Student: The target is a three-helix bundle dimerization domain-containing protein from Nocardia: MHSPVTSVRPTDLALDQAVALHAAAVRLEDEFDGLVADEAIEQSLRSAYEHVAEHATIDNFLPLLAERYTREWLYALVGQHSDRT

The starting antibody Fv is: VH: QVQLVQSGAEVKKPGASVKVSCKAFGYTFTDYFIHWVRQAPGQGLEWVGWINAKSGNTRYAQKFQGRVTMTRDTSISTAYMELSRLRSDDTAVYYCARGPTPRSKFLFAYWGQGTMVTVSS VL: DIQMTQSPSSVSASVGDRVTIACQASQSIMSLLNWYQQRPGKAPQLLIYKASTLHSGVPSRFSGSGSGTDFTLTINSLQPEDFATYYCQQGLGGIITFGGGTKLEIK

Where do they meet?

Tutor: Every structure and outcome here is a computed prediction, not a measurement. Numbering is sequential along each chain, and antibody residues are marked heavy or light. The site covers the target's Asp33 to Ala37 loop, the flanking helices with acidic Glu29, Asp38 and Glu42, and a helical patch around Leu77 and His81. Each mutant is compared with the parent sequence, the best design so far.

Student: Heavy Arg103 forms salt bridges with those flanking acids, and light Leu32 rests against target Ala40. Does heavy Arg103→Tyr + light Leu32→Phe weaken or strengthen binding?

Tutor: It weakens predicted binding. The tyrosine only grazes target Asp38, while the phenylalanine lies against Glu39 and Ala40. Either ring may fit poorly, but this pair cannot tell us which.

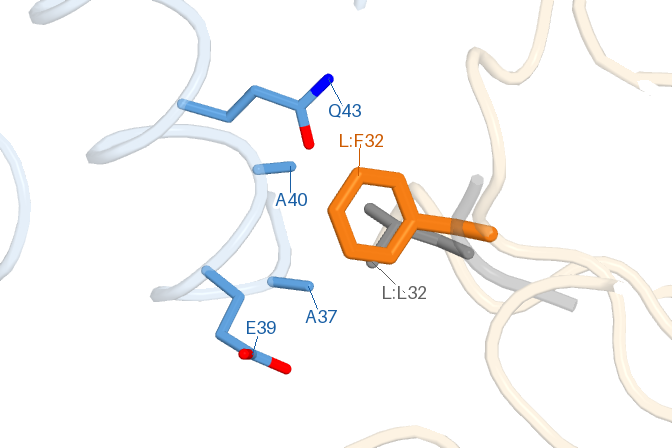
Light Leu32→Phe near target Ala37, Glu39, Ala40 and Gln43, with the old side chain gray, the new one orange and target residues blue. Throughout, dashed lines are the polar contacts of just the one model drawn; only those that persist from model to model count as bonds in the text.

Student: Light Ser31 has no steady contact, and light Leu92 shares a backbone hydrogen bond with target Ala37. Would light Ser31→Val + light Leu92→Ile outcompete the parent sequence?

Tutor: No, it is predicted to lose. The valine makes no steady contact, and the isoleucine keeps the bond and reaches target Ala40. However, light Gly94 loses its backbone bond to target Leu35, so branching near the backbone may distort the antibody loop.

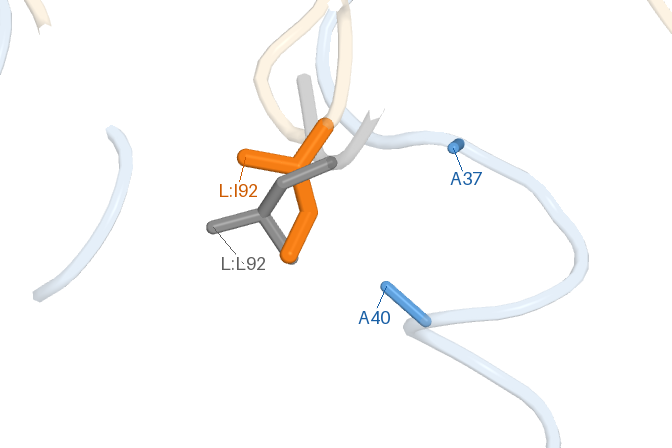
Light Leu92→Ile beside target Ala37 and Ala40.

Student: Light Ile95 has no steady contact, unlike the salt-bridged heavy Arg103. Does heavy Arg103→Lys + light Ile95→Leu favour or disfavour binding?

Tutor: It favours predicted binding, and both substitutions enter the parent sequence. Lysine keeps the bridges, leucine brushes target Ser82, and heavy Phe106 gains contact with target Leu35 and Val36. Closer seating on that loop may help, though neither substitution can be credited alone.

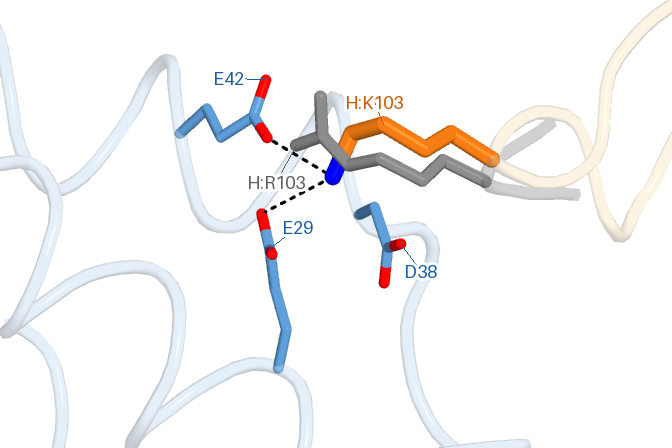
Heavy Arg103→Lys among target Glu29, Asp38 and Glu42.

Student: Heavy Phe33 and Trp50 both cover target Gly34. Does heavy Phe33→Ser + heavy Trp50→Tyr weaken or strengthen binding?

Tutor: Modelled binding weakens. Tyrosine still covers target Gly34 and hydrogen-bonds to its backbone, but serine loses touch, and the heavy Lys103 bridges disappear. Glycine leaves the backbone exposed, which probably suits broad aromatic faces.

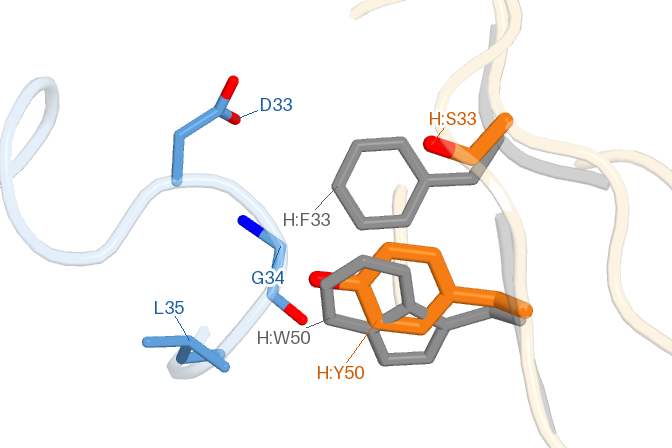
Heavy Phe33→Ser + heavy Trp50→Tyr near target Asp33, Gly34 and Leu35, with the old binder laid onto the new pose.

Student: Light Gly91 just reaches target Ala37. Would light Gly91→Tyr outcompete the parent sequence?

Tutor: No, it is expected to lose by a wide margin. The ring presses against target Ala37, while heavy Phe106 loses target Leu35 and Val36. Bulk here probably wedges the target loop out of position.

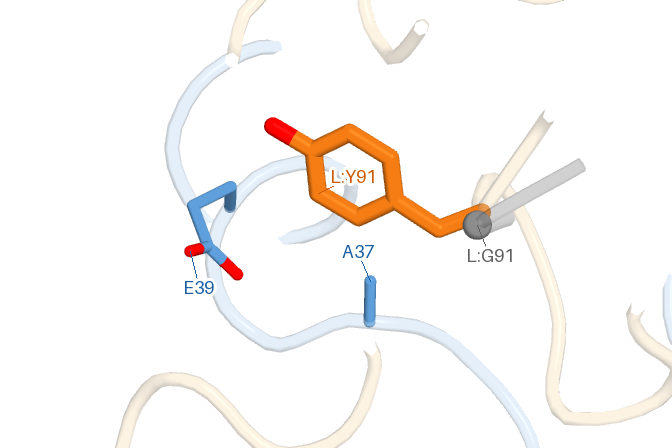
Light Gly91→Tyr beside target Ala37 and Glu39.

Student: Heavy Pro100 has no steady contact, while heavy Phe106 spans target Gly34 to Ala37. Does heavy Pro100→Ile + heavy Phe106→Leu favour or disfavour binding?

Tutor: It does neither in the prediction, so the parent sequence stays. Isoleucine finds no steady partner, and leucine retains target Gly34, Val36 and Ala37. Another sizeable hydrophobic side chain apparently serves here.

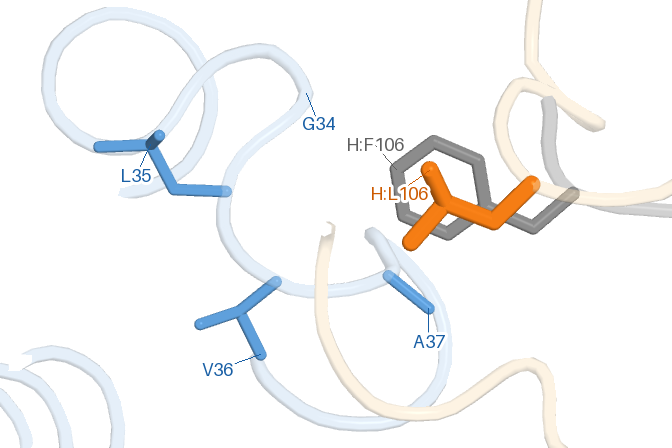
Heavy Phe106→Leu against target Gly34, Leu35, Val36 and Ala37.

Student: Heavy Phe106 covers that loop, and light Gly94 bonds to the backbone of target Leu35. Does heavy Phe106→Asn + light Gly94→Met weaken or strengthen binding?

Tutor: It greatly weakens predicted binding. Methionine keeps the bond and lies against target Gly34 and Leu35, but asparagine retains only Ala37. Lost hydrophobic cover is a likely cause, although methionine may contribute.

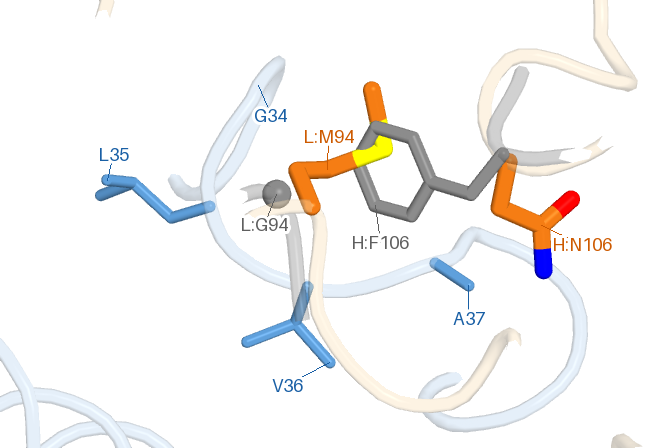
Heavy Phe106→Asn + light Gly94→Met around target Gly34 to Ala37.

Student: Light Gly94 has that backbone bond, and light Leu95 skims target Ser82. Would light Gly94→Ile + light Leu95→Ile outcompete the parent sequence?

Tutor: Plausibly not; they are predicted to be evenly matched, and neither substitution is kept. Light Ile94 preserves the bond and reaches target Leu77, Val78 and His81. Light Ile95 loses contact, and heavy Lys105 loses its bridge to target Asp38, so gains and losses may cancel.

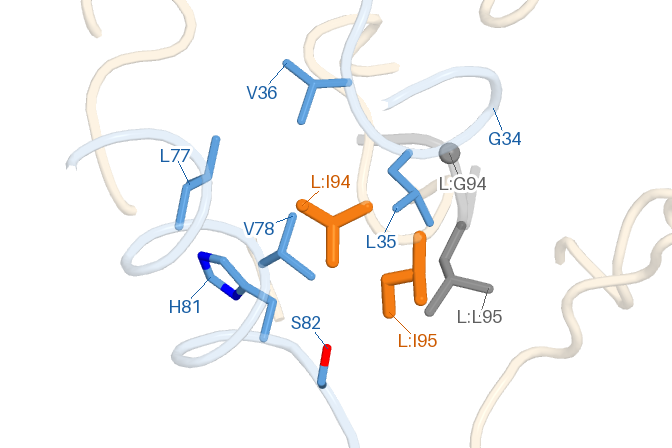
Light Gly94→Ile + light Leu95→Ile near target Leu35, Leu77, Val78, His81 and Ser82.

Student: Light Gln27 grazes target Leu77, Gln80 and His81, while light Leu32 now meets target Glu39 and Ala40. Does light Gln27→Asn + light Leu32→Phe favour or disfavour binding?

Tutor: Neither, as modelled, so the parent sequence stands. Asparagine brushes only target Gln80, and phenylalanine keeps leucine's partners, which may explain the tolerance. This hints that heavy Tyr103 is the costlier part of the earlier pair.

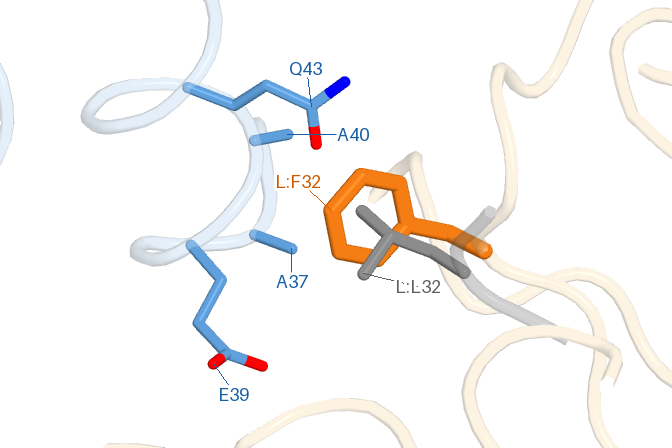
Light Leu32→Phe beside target Ala37, Glu39, Ala40 and Gln43.

Student: At that same contact with target Glu39 and Ala40, does light Leu32→Val alone weaken or strengthen binding?

Tutor: It weakens computed binding. Valine touches the same residues, but heavy Phe106 loses target Leu35. The shorter side chain perhaps fills the space less well.

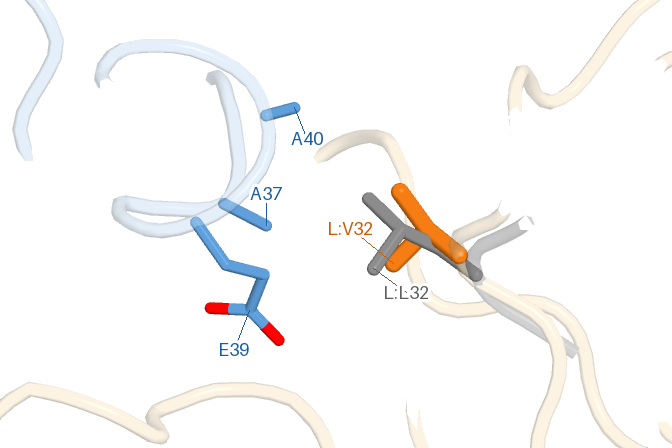
Light Leu32→Val beside target Ala37, Glu39 and Ala40.

Student: Light Gly93 makes only glancing contact with target Leu35. Would light Gly93→Ile outcompete the parent sequence?

Tutor: Yes, it is predicted to, and this mutant becomes the parent sequence. Isoleucine settles against target Leu77 and His81, and heavy Phe33 gains target Asp33. The benefit probably comes from burying helix surface that glycine cannot reach.

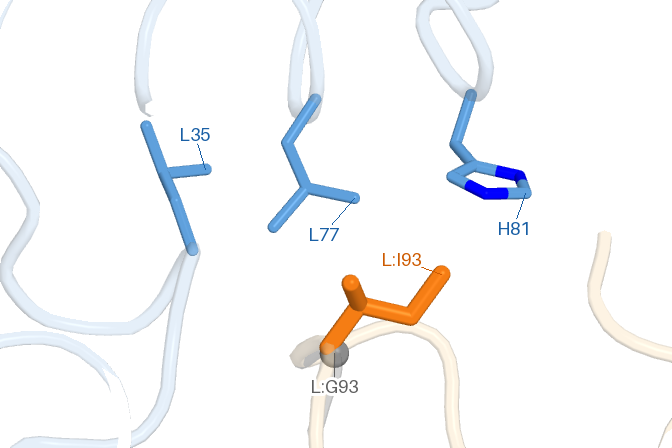
Light Gly93→Ile near target Leu35, Leu77 and His81.

Student: Heavy Phe33 now lies over target Asp33 and Gly34. Does heavy Phe33→Ser alone favour or disfavour binding?

Tutor: It disfavours predicted binding. Serine makes no steady contact, and although heavy Trp50 picks up target Asp33, that apparently cannot replace the missing ring.

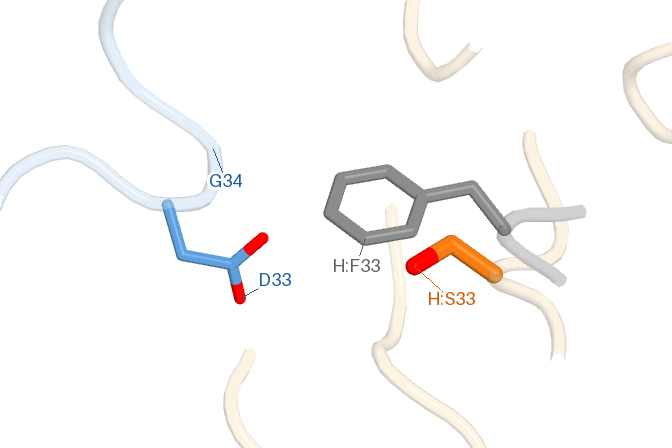
Heavy Phe33→Ser beside target Asp33 and Gly34.

Student: Light Leu32 meets target Glu39 and Ala40, and light Ile93 meets target Leu77 and His81. Does light Leu32→Trp + light Ile93→His weaken or strengthen binding?

Tutor: Binding is expected to weaken. Tryptophan keeps both partners, but histidine holds only target Leu77, and light Met30 shifts from target Ala40 and Gln43 to Trp73. Crowding by tryptophan, poorer packing by the more polar histidine, or both could be responsible.

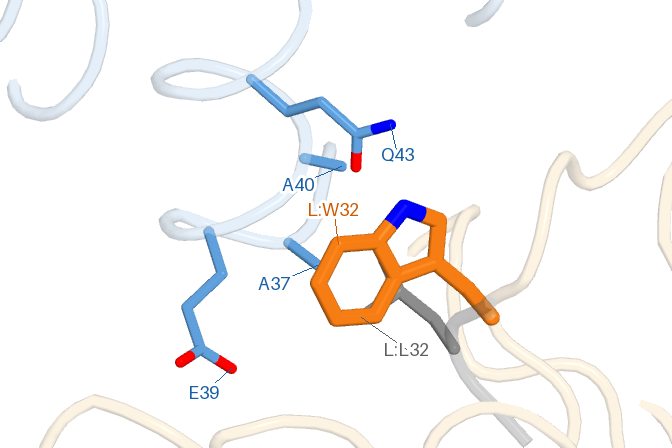
Light Leu32→Trp near target Ala37, Glu39, Ala40 and Gln43.

Student: Heavy Lys103 bridges to target Glu29, Asp38 and Glu42. Would heavy Lys103→Arg outcompete the parent sequence?

Tutor: Plausibly not; the predictions look evenly matched, and lysine stays. Arginine makes the same bridges and also leans on target Asp38. The two seem interchangeable, so the earlier paired gain may owe something to light Leu95.

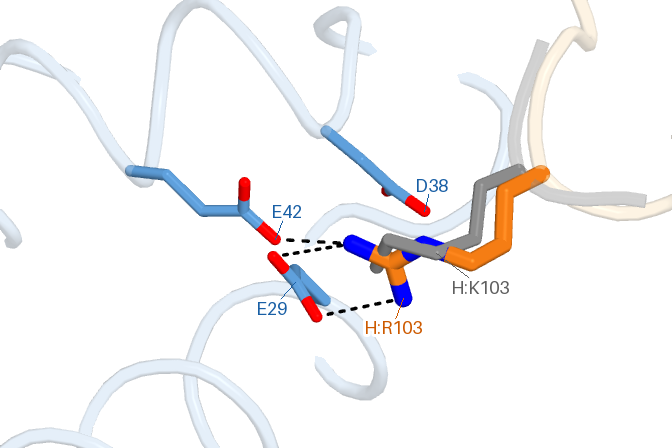
Heavy Lys103→Arg among target Glu29, Asp38 and Glu42.

Student: Light Met30 rests on target Ala40 and Gln43, and light Gly94 bonds to target Leu35. Does light Met30→Thr + light Gly94→His favour or disfavour binding?

Tutor: It disfavours modelled binding. Histidine keeps the backbone bond and adds packing and another hydrogen bond to target Leu35, but threonine has no steady contact. Losing methionine's reach may be the cost, though histidine cannot be cleared.

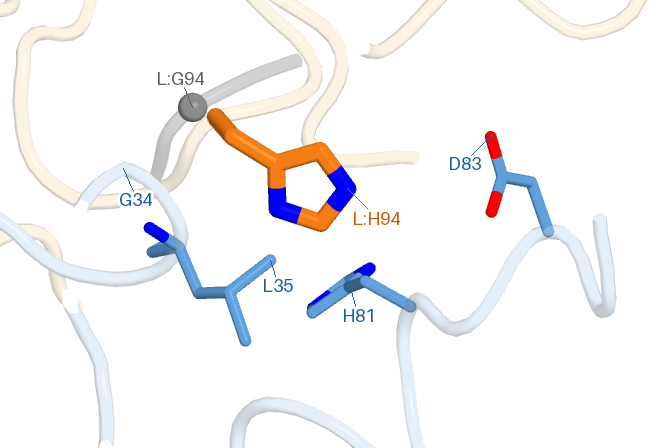
Light Gly94→His near target Gly34, Leu35, His81 and Asp83.

Student: Heavy Lys103 still pairs with target Glu29, Asp38 and Glu42. Does heavy Lys103→Glu weaken or strengthen binding?

Tutor: Neither; predicted binding is steady, and lysine is retained. Glutamate loses the bridges and only grazes target Asp38. The contacts do not explain this tolerance, which warns against blaming the heavy Tyr103 mutant's loss on charge alone.

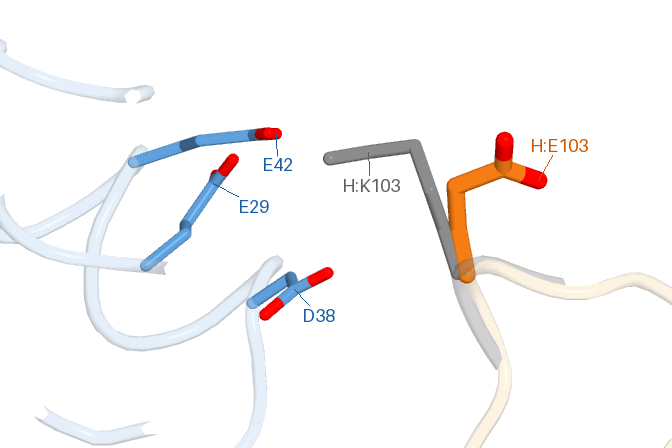
Heavy Lys103→Glu among target Glu29, Asp38 and Glu42.

Student: Which design is best overall?

Tutor: The one carrying heavy Arg103→Lys + light Gly93→Ile + light Ile95→Leu. It is predicted to bind far better than the start, with a confidently modelled interface: VH: QVQLVQSGAEVKKPGASVKVSCKAFGYTFTDYFIHWVRQAPGQGLEWVGWINAKSGNTRYAQKFQGRVTMTRDTSISTAYMELSRLRSDDTAVYYCARGPTPKSKFLFAYWGQGTMVTVSS VL: DIQMTQSPSSVSASVGDRVTIACQASQSIMSLLNWYQQRPGKAPQLLIYKASTLHSGVPSRFSGSGSGTDFTLTINSLQPEDFATYYCQQGLIGLITFGGGTKLEIK

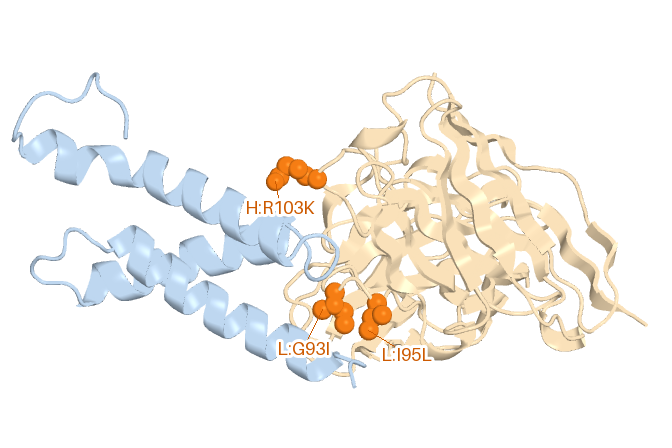
The final complex, with the target pale blue, the binder pale orange and side chains that differ from the start as orange spheres.

Student: What does this target want from a binder?

Tutor: The predictions favour hydrophobic cover over the target's Asp33 to Ala37 loop: a ring at heavy 33, alongside heavy Trp50, and phenylalanine or apparently leucine at heavy 106. Light 92 and 94 hold that loop through backbone hydrogen bonds. Isoleucine at light 93, against target Leu77 and His81, is the only gain traced to a single substitution. Around target Ala40, the predictions favour leucine or perhaps phenylalanine at light 32, and probably a long nonpolar side chain at light 30. Heavy 103 faces acids, yet accepts lysine, arginine or glutamate.

They argue against tyrosine in place of light Gly91, and against shrinking heavy Phe33 to serine or light Leu32 to valine. Paired substitutions also cast doubt on a small polar residue at heavy 106 and on tryptophan at light 32.